User: How can a nanobody grip a patch where greasy leucine, methionine and proline side chains lie among charged arginines and aspartates? The target is the beta subunit of an aromatic-ring-hydroxylating dioxygenase from Pseudomonadota.

Target: MSDLQRRVEALYTNYNISLDDLALDNWVNLFAENCLYRIVSRENWEAELPLSTMMCDSKGMLVDRVKGIQQTMMFAPRYCRRFISSLQITEITHDSISTRSSFLCIQTLNDEPSEVAFCGAAHDRLVEIEGELRIRQRVCVLDTEMIPNSLIYPL

Starting nanobody: QVQLQESGGGLVQAGGSLRLSCTTSGLTFSNSTLSWFRQAPGEEREFVGAIYGRSGITDYADSVKGRFTISRDNAKNTFYLQMNSLKTEDTAVYYCAATEVGPLGYPSSTIYWGQGTQVTVSS

The predicted pose of the binder on its target:
């Protein structure tokens, strides 16, 4: 396994653990200062429409999302578990690394069975900043075309 | 009322260049996703590229990567499509489009469209 492959896998491990453990400040810091984070439906992705279910087009907006998540947790707690598979480095340029992966998010409400909340594919662009990999762009494509209006937690 | 107006279309030889402009009004321009689409006769409208609000990050369709560049001028509420190394396959009506991003990162479901400008690339 190449050193780059190992570093990329470590980034995604840290990504999922940070979200699952609600270490949200650490999650925000995985992004570059100039970044884009989008969640899109399969329908909009296939139609190539400029629509997103959710979009943060700056690190400041990610911080704002973190504050919203913390408020929501006070009223509707749940456990989220994220799984990533089929991680592939799809392109390497002089200034970026592109990846593709599959993701699954399981949600469990108190005293209820665990259920599949979201399933899809992520298309990411990573950059190296001061020796560390950071996310420049992440686009999560949800397989469902009927996305719940309660999509608050990051994927 | 939101308005988008394209300009700069025309006839150009293959291998040549054109720059399209889209002037906007009634938007919060710096917080908008600004896009270019195109439609050839008998085909569906296809994505060309976008520039995202605060980040300024750009995306392009594979068919135009390396040849087309999107830029913007926030002071003029205008964004551009620089088209280089044009091919006959680039012949289409080009549309600019915009969506606004609301609080908490939920964008508007409304896409605002321009009226379109014709680009014709002759061999």
């Amino acid at each position: 396994m190449s050193d780059l492959q190992r570093r990329v896998e470590a980034l995604y491990t840290n990504y999922n653990i940070s979200l699952d453990d609600l270490a949200l400040d650490n999650w925000v810091n995985l992004f570059a200062e100039n970044c884009l984070y989008r969640i899109v439906s399969r329908e909009n992705w296939e139609a190539e429409l400029p629509l997103s279910t959710m979009m943060c087009d700056s690190k400041g907006m990610l911080v704002d999302r973190v504050k919203g998540i913390q408020q929501t947790m006070m009223f509707a707690p749940r456990y989220c578990r994220r799984f990533i598979s089929s991680l592939q480095i799809t392109e390497i340029t002089h200034d970026s690394i592109s990846t593709r992966s599959s993701f699954l998010c399981i949600q469990t409400l108190n005293d209820e069975p665990s259920e599949v909340a979201f399933c899809g594919a992520a298309h990411d662009r990573l950059v190296e900043i001061e020796g560390e990999l950071r996310i420049r762009q992440r686009v999560c494509v949800l397989d469902t075309e009927m996305i719940p209006n309660s999509l608050i937690y990051p994927l | 009322q939101v308005q988008l107006q394209e300009s700069g279309g025309g006839l150009v030889q293959a291998g040549g260049s054109l720059r399209l402009s889209c002037t906007t009004s009634g938007l919060t321009f710096s917080n908008s996703t600004l896009s270019w689409f195109r439609q050839a006769p008998g085909e569906e409208r296809e994505f060309v590229g976008a520039i995202y609000g605060r980040s300024g990050i750009t995306d392009y369709a594979d068919s135009v990567k390396g040849r087309f560049t999107i830029s913007r001028d926030n002071a003029k509420n205008t964004f551009y499509l620089q088209m280089n190394s044009l091919k006959t396959e680039d012949t289409a009506v080009y549309y600019c489009a915009a969506t606004e991003v609301g609080p908490l990162g939920y964008p508007s479901s409304t896409i605002y469209w321009g009226q379109g400008t014709q680009v014709t690339v002759s061999s």

Model: It has to cover the nonpolar surface while giving nearby polar groups a partner or access to water. All structures here are computed, so every effect on binding is a prediction. Numbering is sequential along each chain, with no antibody scheme.

User: What does I111L do in the binder's CDR3?

Model: Predicted affinity is lower. I111 rests against target P50 and L51, while the mutant has no reliable pose. Leucine is similarly greasy but branches differently, and the contacts don't explain why that matters here. The starting design remains the baseline.

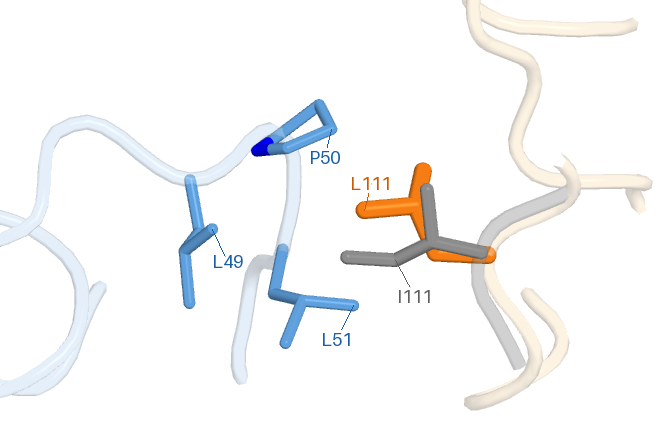
I111L overlaid on the earlier pose near target L49, P50 and L51, with the old side chain gray, the new one orange and target residues blue. Only one of the repeated predictions is pictured each time, with dashes for its possible hydrogen bonds; the description keeps to bonds found in a majority of the models.

User: And Y52I and R54Q in CDR2, together with I111N?

Model: This mutant also has lower predicted affinity, so the baseline stays. Binder Y52 covers target L36, R38 and M55 and hydrogen-bonds to R38, while binder R54 lies against target D57. The mutations remove a ring, a charge and a greasy contact at once, and no clear pose remains to show which matters.

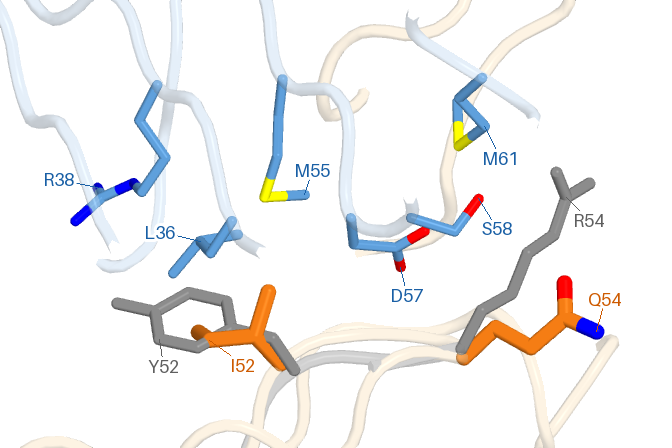
Y52I and R54Q overlaid on the earlier pose near target L36, R38, M55 and D57.

User: What about G53S in CDR2?

Model: Predicted affinity drops, and the mutation is set aside. The backbone of binder G53 hydrogen-bonds to target D57. Serine's placement is uncertain, but it may crowd this spot or resist a backbone shape that glycine permits.

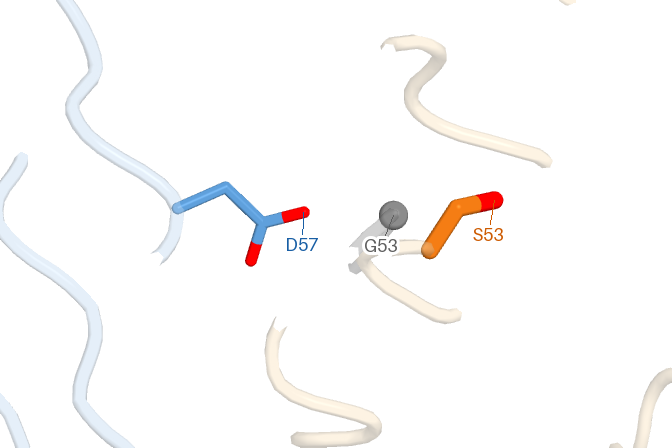
G53S beside target D57.

User: How does Y106D in CDR3 fare?

Model: Predicted affinity is higher, making this the new baseline. The tyrosine lies against target M54 and R65, hydrogen-bonding to R65 and the L151 backbone. Aspartate only grazes target T53 and R65, and binder P107 loses contact with M54. A negative charge near R65 may help, though the sparser contacts don't account for the gain.

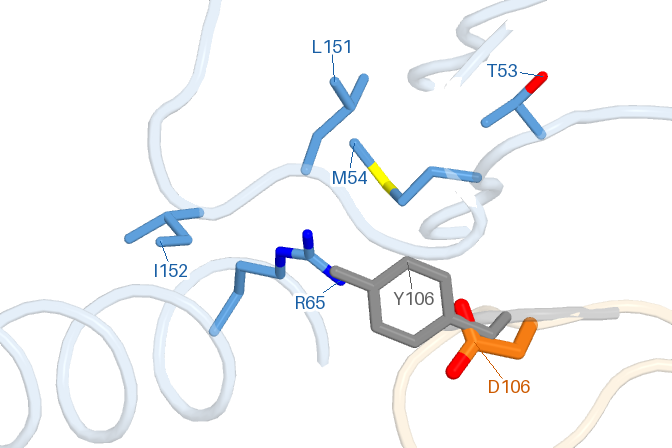
Y106D near target T53, M54, R65 and L151.

User: Suppose CDR3 takes T99R, G105Y and P107E.

Model: Predicted affinity is far lower, with no dependable pose, and none is kept. In the baseline, binder T99 hydrogen-bonds to the target's P50 backbone, G105 pairs backbones with target M55, and P107 touches target S52 and T53. Larger side chains could disrupt this close approach, but their effects can't be separated.

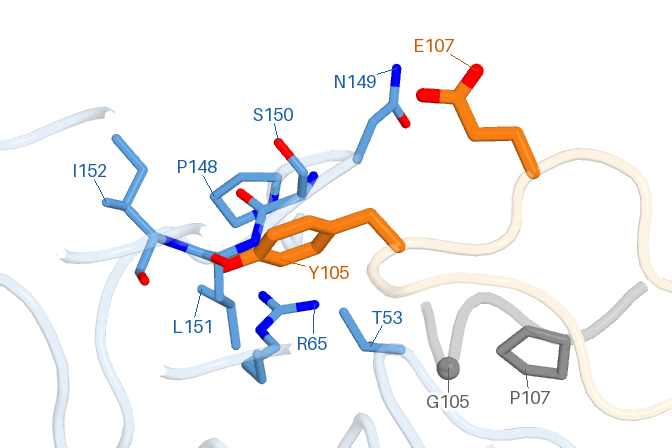
G105Y and P107E overlaid on the earlier pose near target T53, R65 and L151.

User: What happens with Y52F and P107G?

Model: This pair gives much higher predicted affinity and becomes the baseline. Binder F52 gives up the hydrogen bond to target R38, but still covers L36 and R38 and also reaches M55. Binder G107 trades proline's packing for a backbone hydrogen bond with target T53. Glycine has the backbone NH that proline lacks, a plausible advantage, although neither mutation is tested alone.

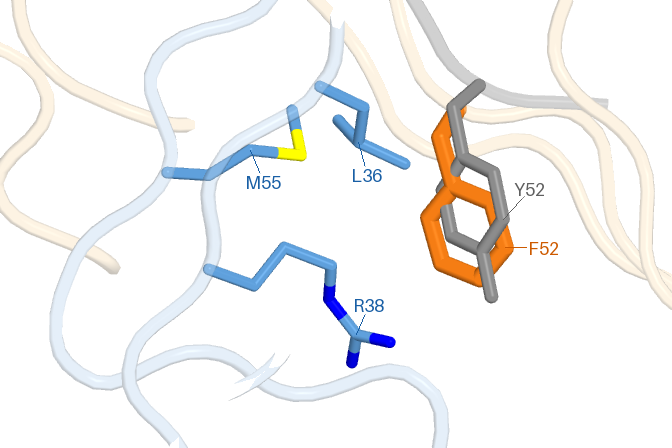
Y52F against target L36, R38 and M55.

User: And V101M in CDR3?

Model: Predicted affinity is essentially unchanged, so valine stays. It touches target M55, and the longer methionine reaches M54 as well. That extra contact brings no evident benefit.

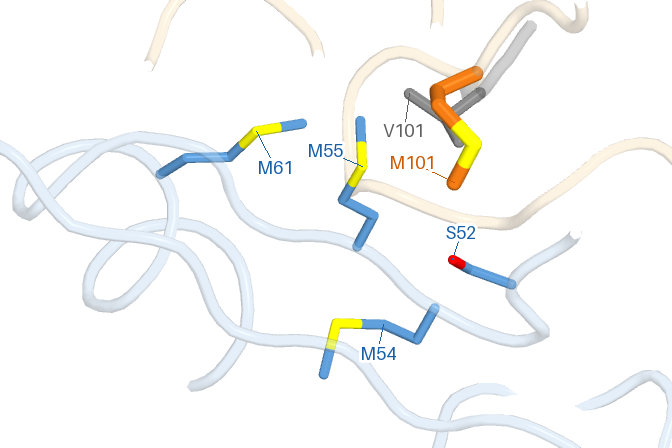
V101M near target M54 and M55.

User: What about combining F52Y, D106E and I111L?

Model: Predicted affinity is higher, and all three enter the baseline. Binder Y52 regains its hydrogen bond to target R38 and adds contact with P50. Binder L111 touches both target P50 and L51, where isoleucine now reaches only L51, and framework F47 shifts from target E48 to P50.

Binder D106 has by this stage formed a salt bridge with target R65, which E106 loses, merely brushing T53 and M54. Fuller coverage of P50 may outweigh that, but no single mutation earns the credit. Since I111L alone lowers predicted affinity in the starting design, its effect may depend on its surroundings.

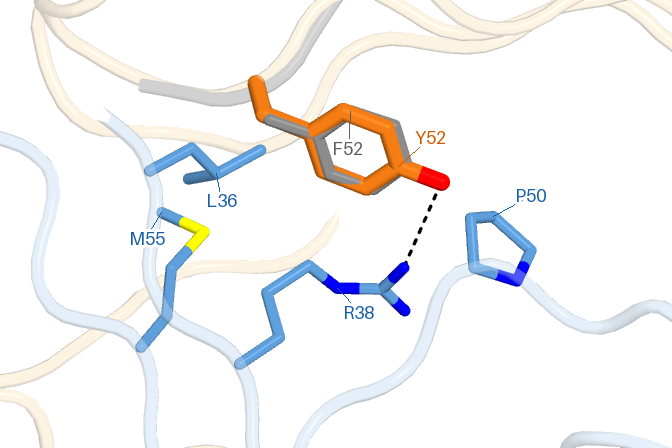
F52Y among target L36, R38, P50 and M55.

User: What does S109Y do in CDR3?

Model: It leaves predicted affinity far lower and is not adopted. The serine hardly meets target L51, whereas the tyrosine lies against target A121, outside the usual site. This suggests that the bulky ring favors a different placement of the binder.

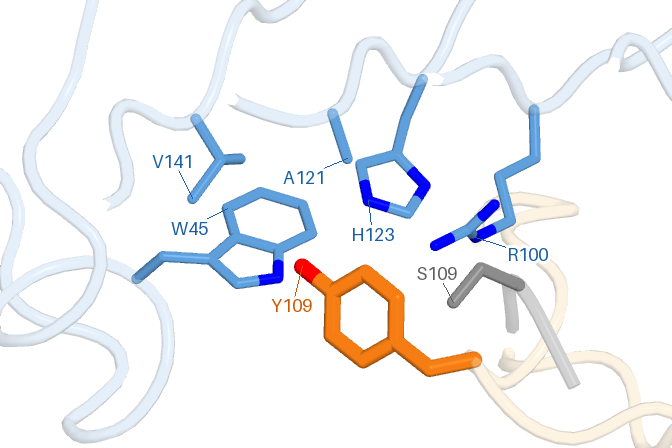
S109Y near target A121, H123 and V141, with the old binder overlaid on the new pose.

User: How about Y52R, R54S and I57Y, all in CDR2?

Model: Predicted affinity falls steeply, no convincing pose emerges, and the baseline holds. Arginine at binder position 52 would put a positive charge beside target R38. Serine cannot keep binder R54's salt bridge with target D57, and tyrosine adds bulk where binder I57 meets target C35, L36 and R136. Any of these could contribute.

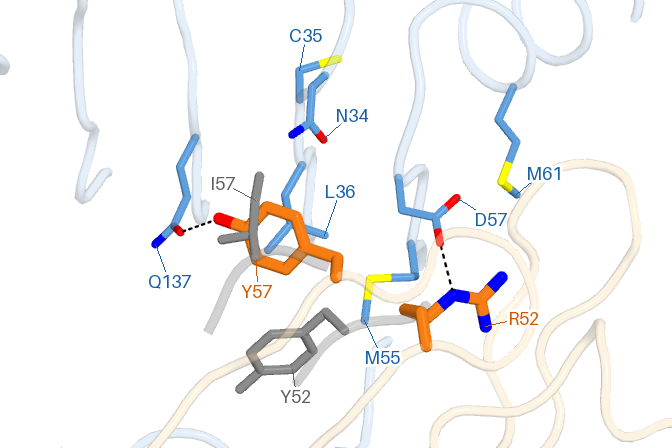
Y52R and I57Y near target C35, L36, M55 and D57.

User: And T33I in CDR1, with G107P and L111I?

Model: Much lower predicted affinity rules these out. Binder I33 adds target M55 to threonine's contact with P50, and I111 adds target L49. However, P107 replaces the backbone bond to target T53 with packing on S52 and T53, while binder F47 and Y52 slip off P50. The result fits a preference for glycine at 107 without isolating it.

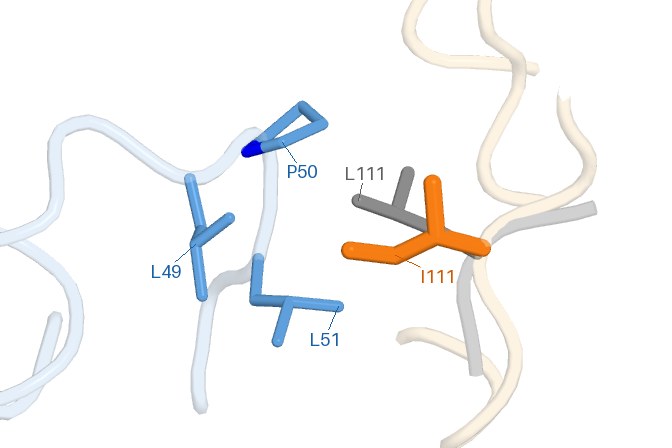
L111I beside target L49, P50 and L51.

User: What comes of T33A, R54H and G102E?

Model: Predicted affinity is again far lower, so the baseline is retained. Binder A33 scarcely reaches target P50, against which threonine sits. H54 keeps the backbone bond to target D57 but loses the salt bridge. In CDR3, G102 just brushes target M61, and E102 finds no steady partner. Binder F47 and Y52 also leave P50, so weaker packing and lost charge pairing may both matter.

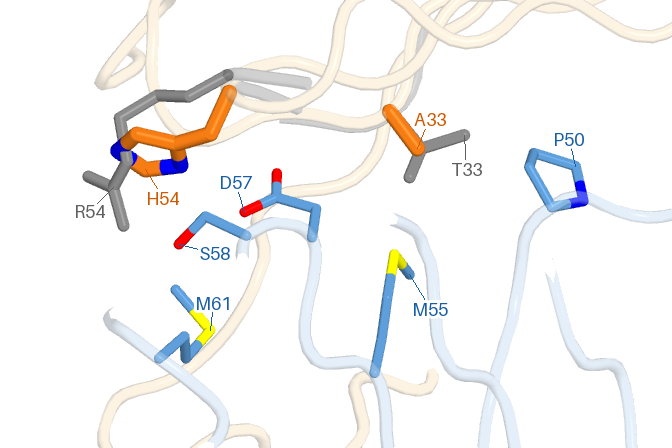
R54H and T33A near target P50, M55 and D57.

User: What about G105F alone?

Model: For this mutant, predicted affinity is much lower, and glycine stays. The backbone pairing with target M55 survives, and the ring adds contact with target C56, M61, D64 and R65. The contacts don't explain the loss, though phenylalanine might strain the loop or shield those charged groups from water.

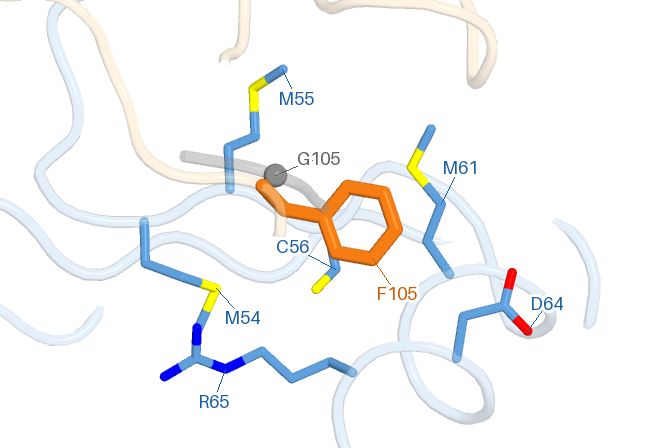
G105F among target M55, C56, M61, D64 and R65.

User: And I57W in the binder?

Model: Predicted affinity is lower, so isoleucine is kept. Tryptophan preserves the packing on target C35, L36 and R136, adding hydrogen bonds to N34 and the C35 backbone. Binder S55 gains bonds to target D57, but R54 loses its packing there, and binder F47 and Y52 lose target P50. The large ring may nudge the binder out of its fit.

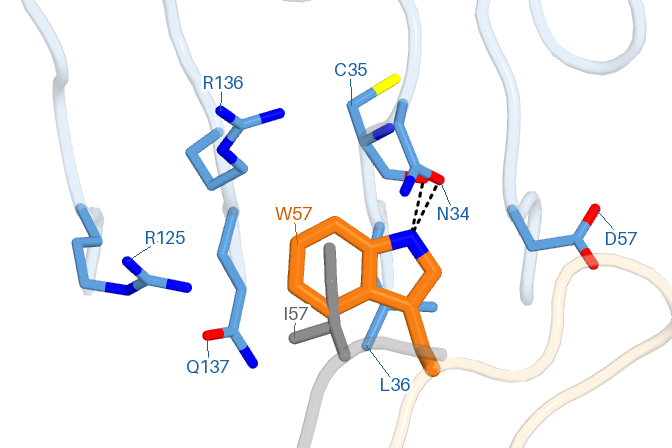
I57W near target N34, C35, L36 and R136.

User: What do Y52R and G107V do together?

Model: They give far lower predicted affinity and no trustworthy pose, so neither is kept. Arginine removes the binder's ring from target L36, R38, P50 and M55 and may repel R38. Valine may hinder binder position 107 from pairing backbones with target T53. Their shares of the loss are unknown.

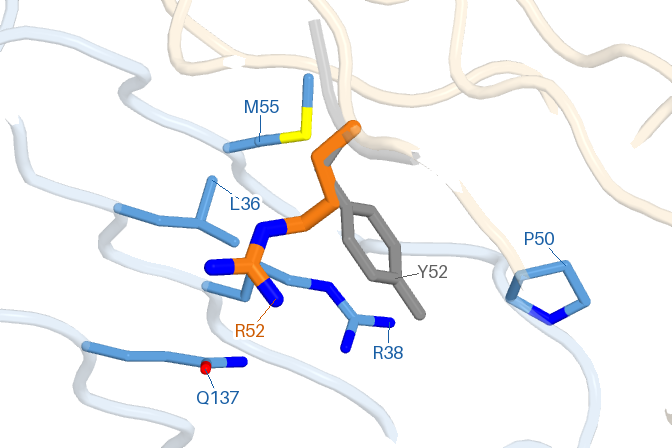
Y52R overlaid on the earlier pose near target L36, R38, P50 and M55.

User: Which design comes out best overall?

Model: The one differing from the start by Y106E, P107G and I111L, with tyrosine restored at 52. Its predicted affinity is far higher than the starting design's, and its interface is modelled with confidence.

Final nanobody: QVQLQESGGGLVQAGGSLRLSCTTSGLTFSNSTLSWFRQAPGEEREFVGAIYGRSGITDYADSVKGRFTISRDNAKNTFYLQMNSLKTEDTAVYYCAATEVGPLGEGSSTLYWGQGTQVTVSS

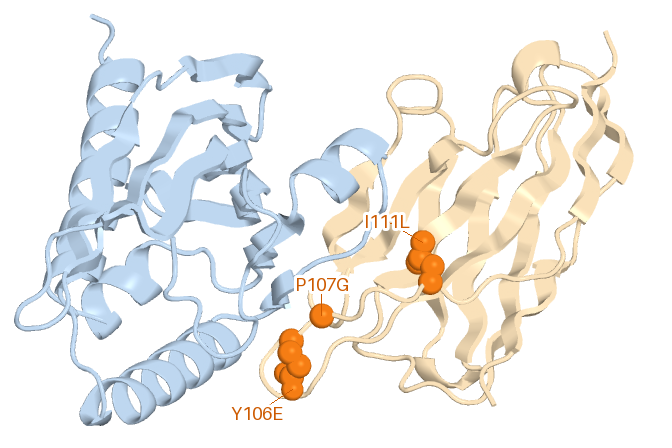
The final complex, with the target pale blue, the binder pale orange and side chains that differ from the start as orange spheres.

User: So what does this target want from a binder?

Model: The predictions favor close backbone pairing flanked by nonpolar packing. In CDR3, that means glycines at 105 and 107, bonded to target M55 and T53, and a nonpolar side chain at 101, either valine or methionine. An acidic residue suits 106, though no salt bridge is needed in the best design. Target P50 and L51 are covered by binder T33, F37, F47, T99 and L111, with leucine favored only in combination with other mutations.

In CDR2, the predictions favor tyrosine or phenylalanine at 52 over target L36, R38 and M55, glycine at 53, arginine at 54 beside target D57, and compact isoleucine at 57. They disfavor large rings at binder positions 57, 105 and 109, and combinations that put arginine at 52 or bring proline back at 107. Extra contacts alone are a poor guide, particularly when coverage of target P50 is lost.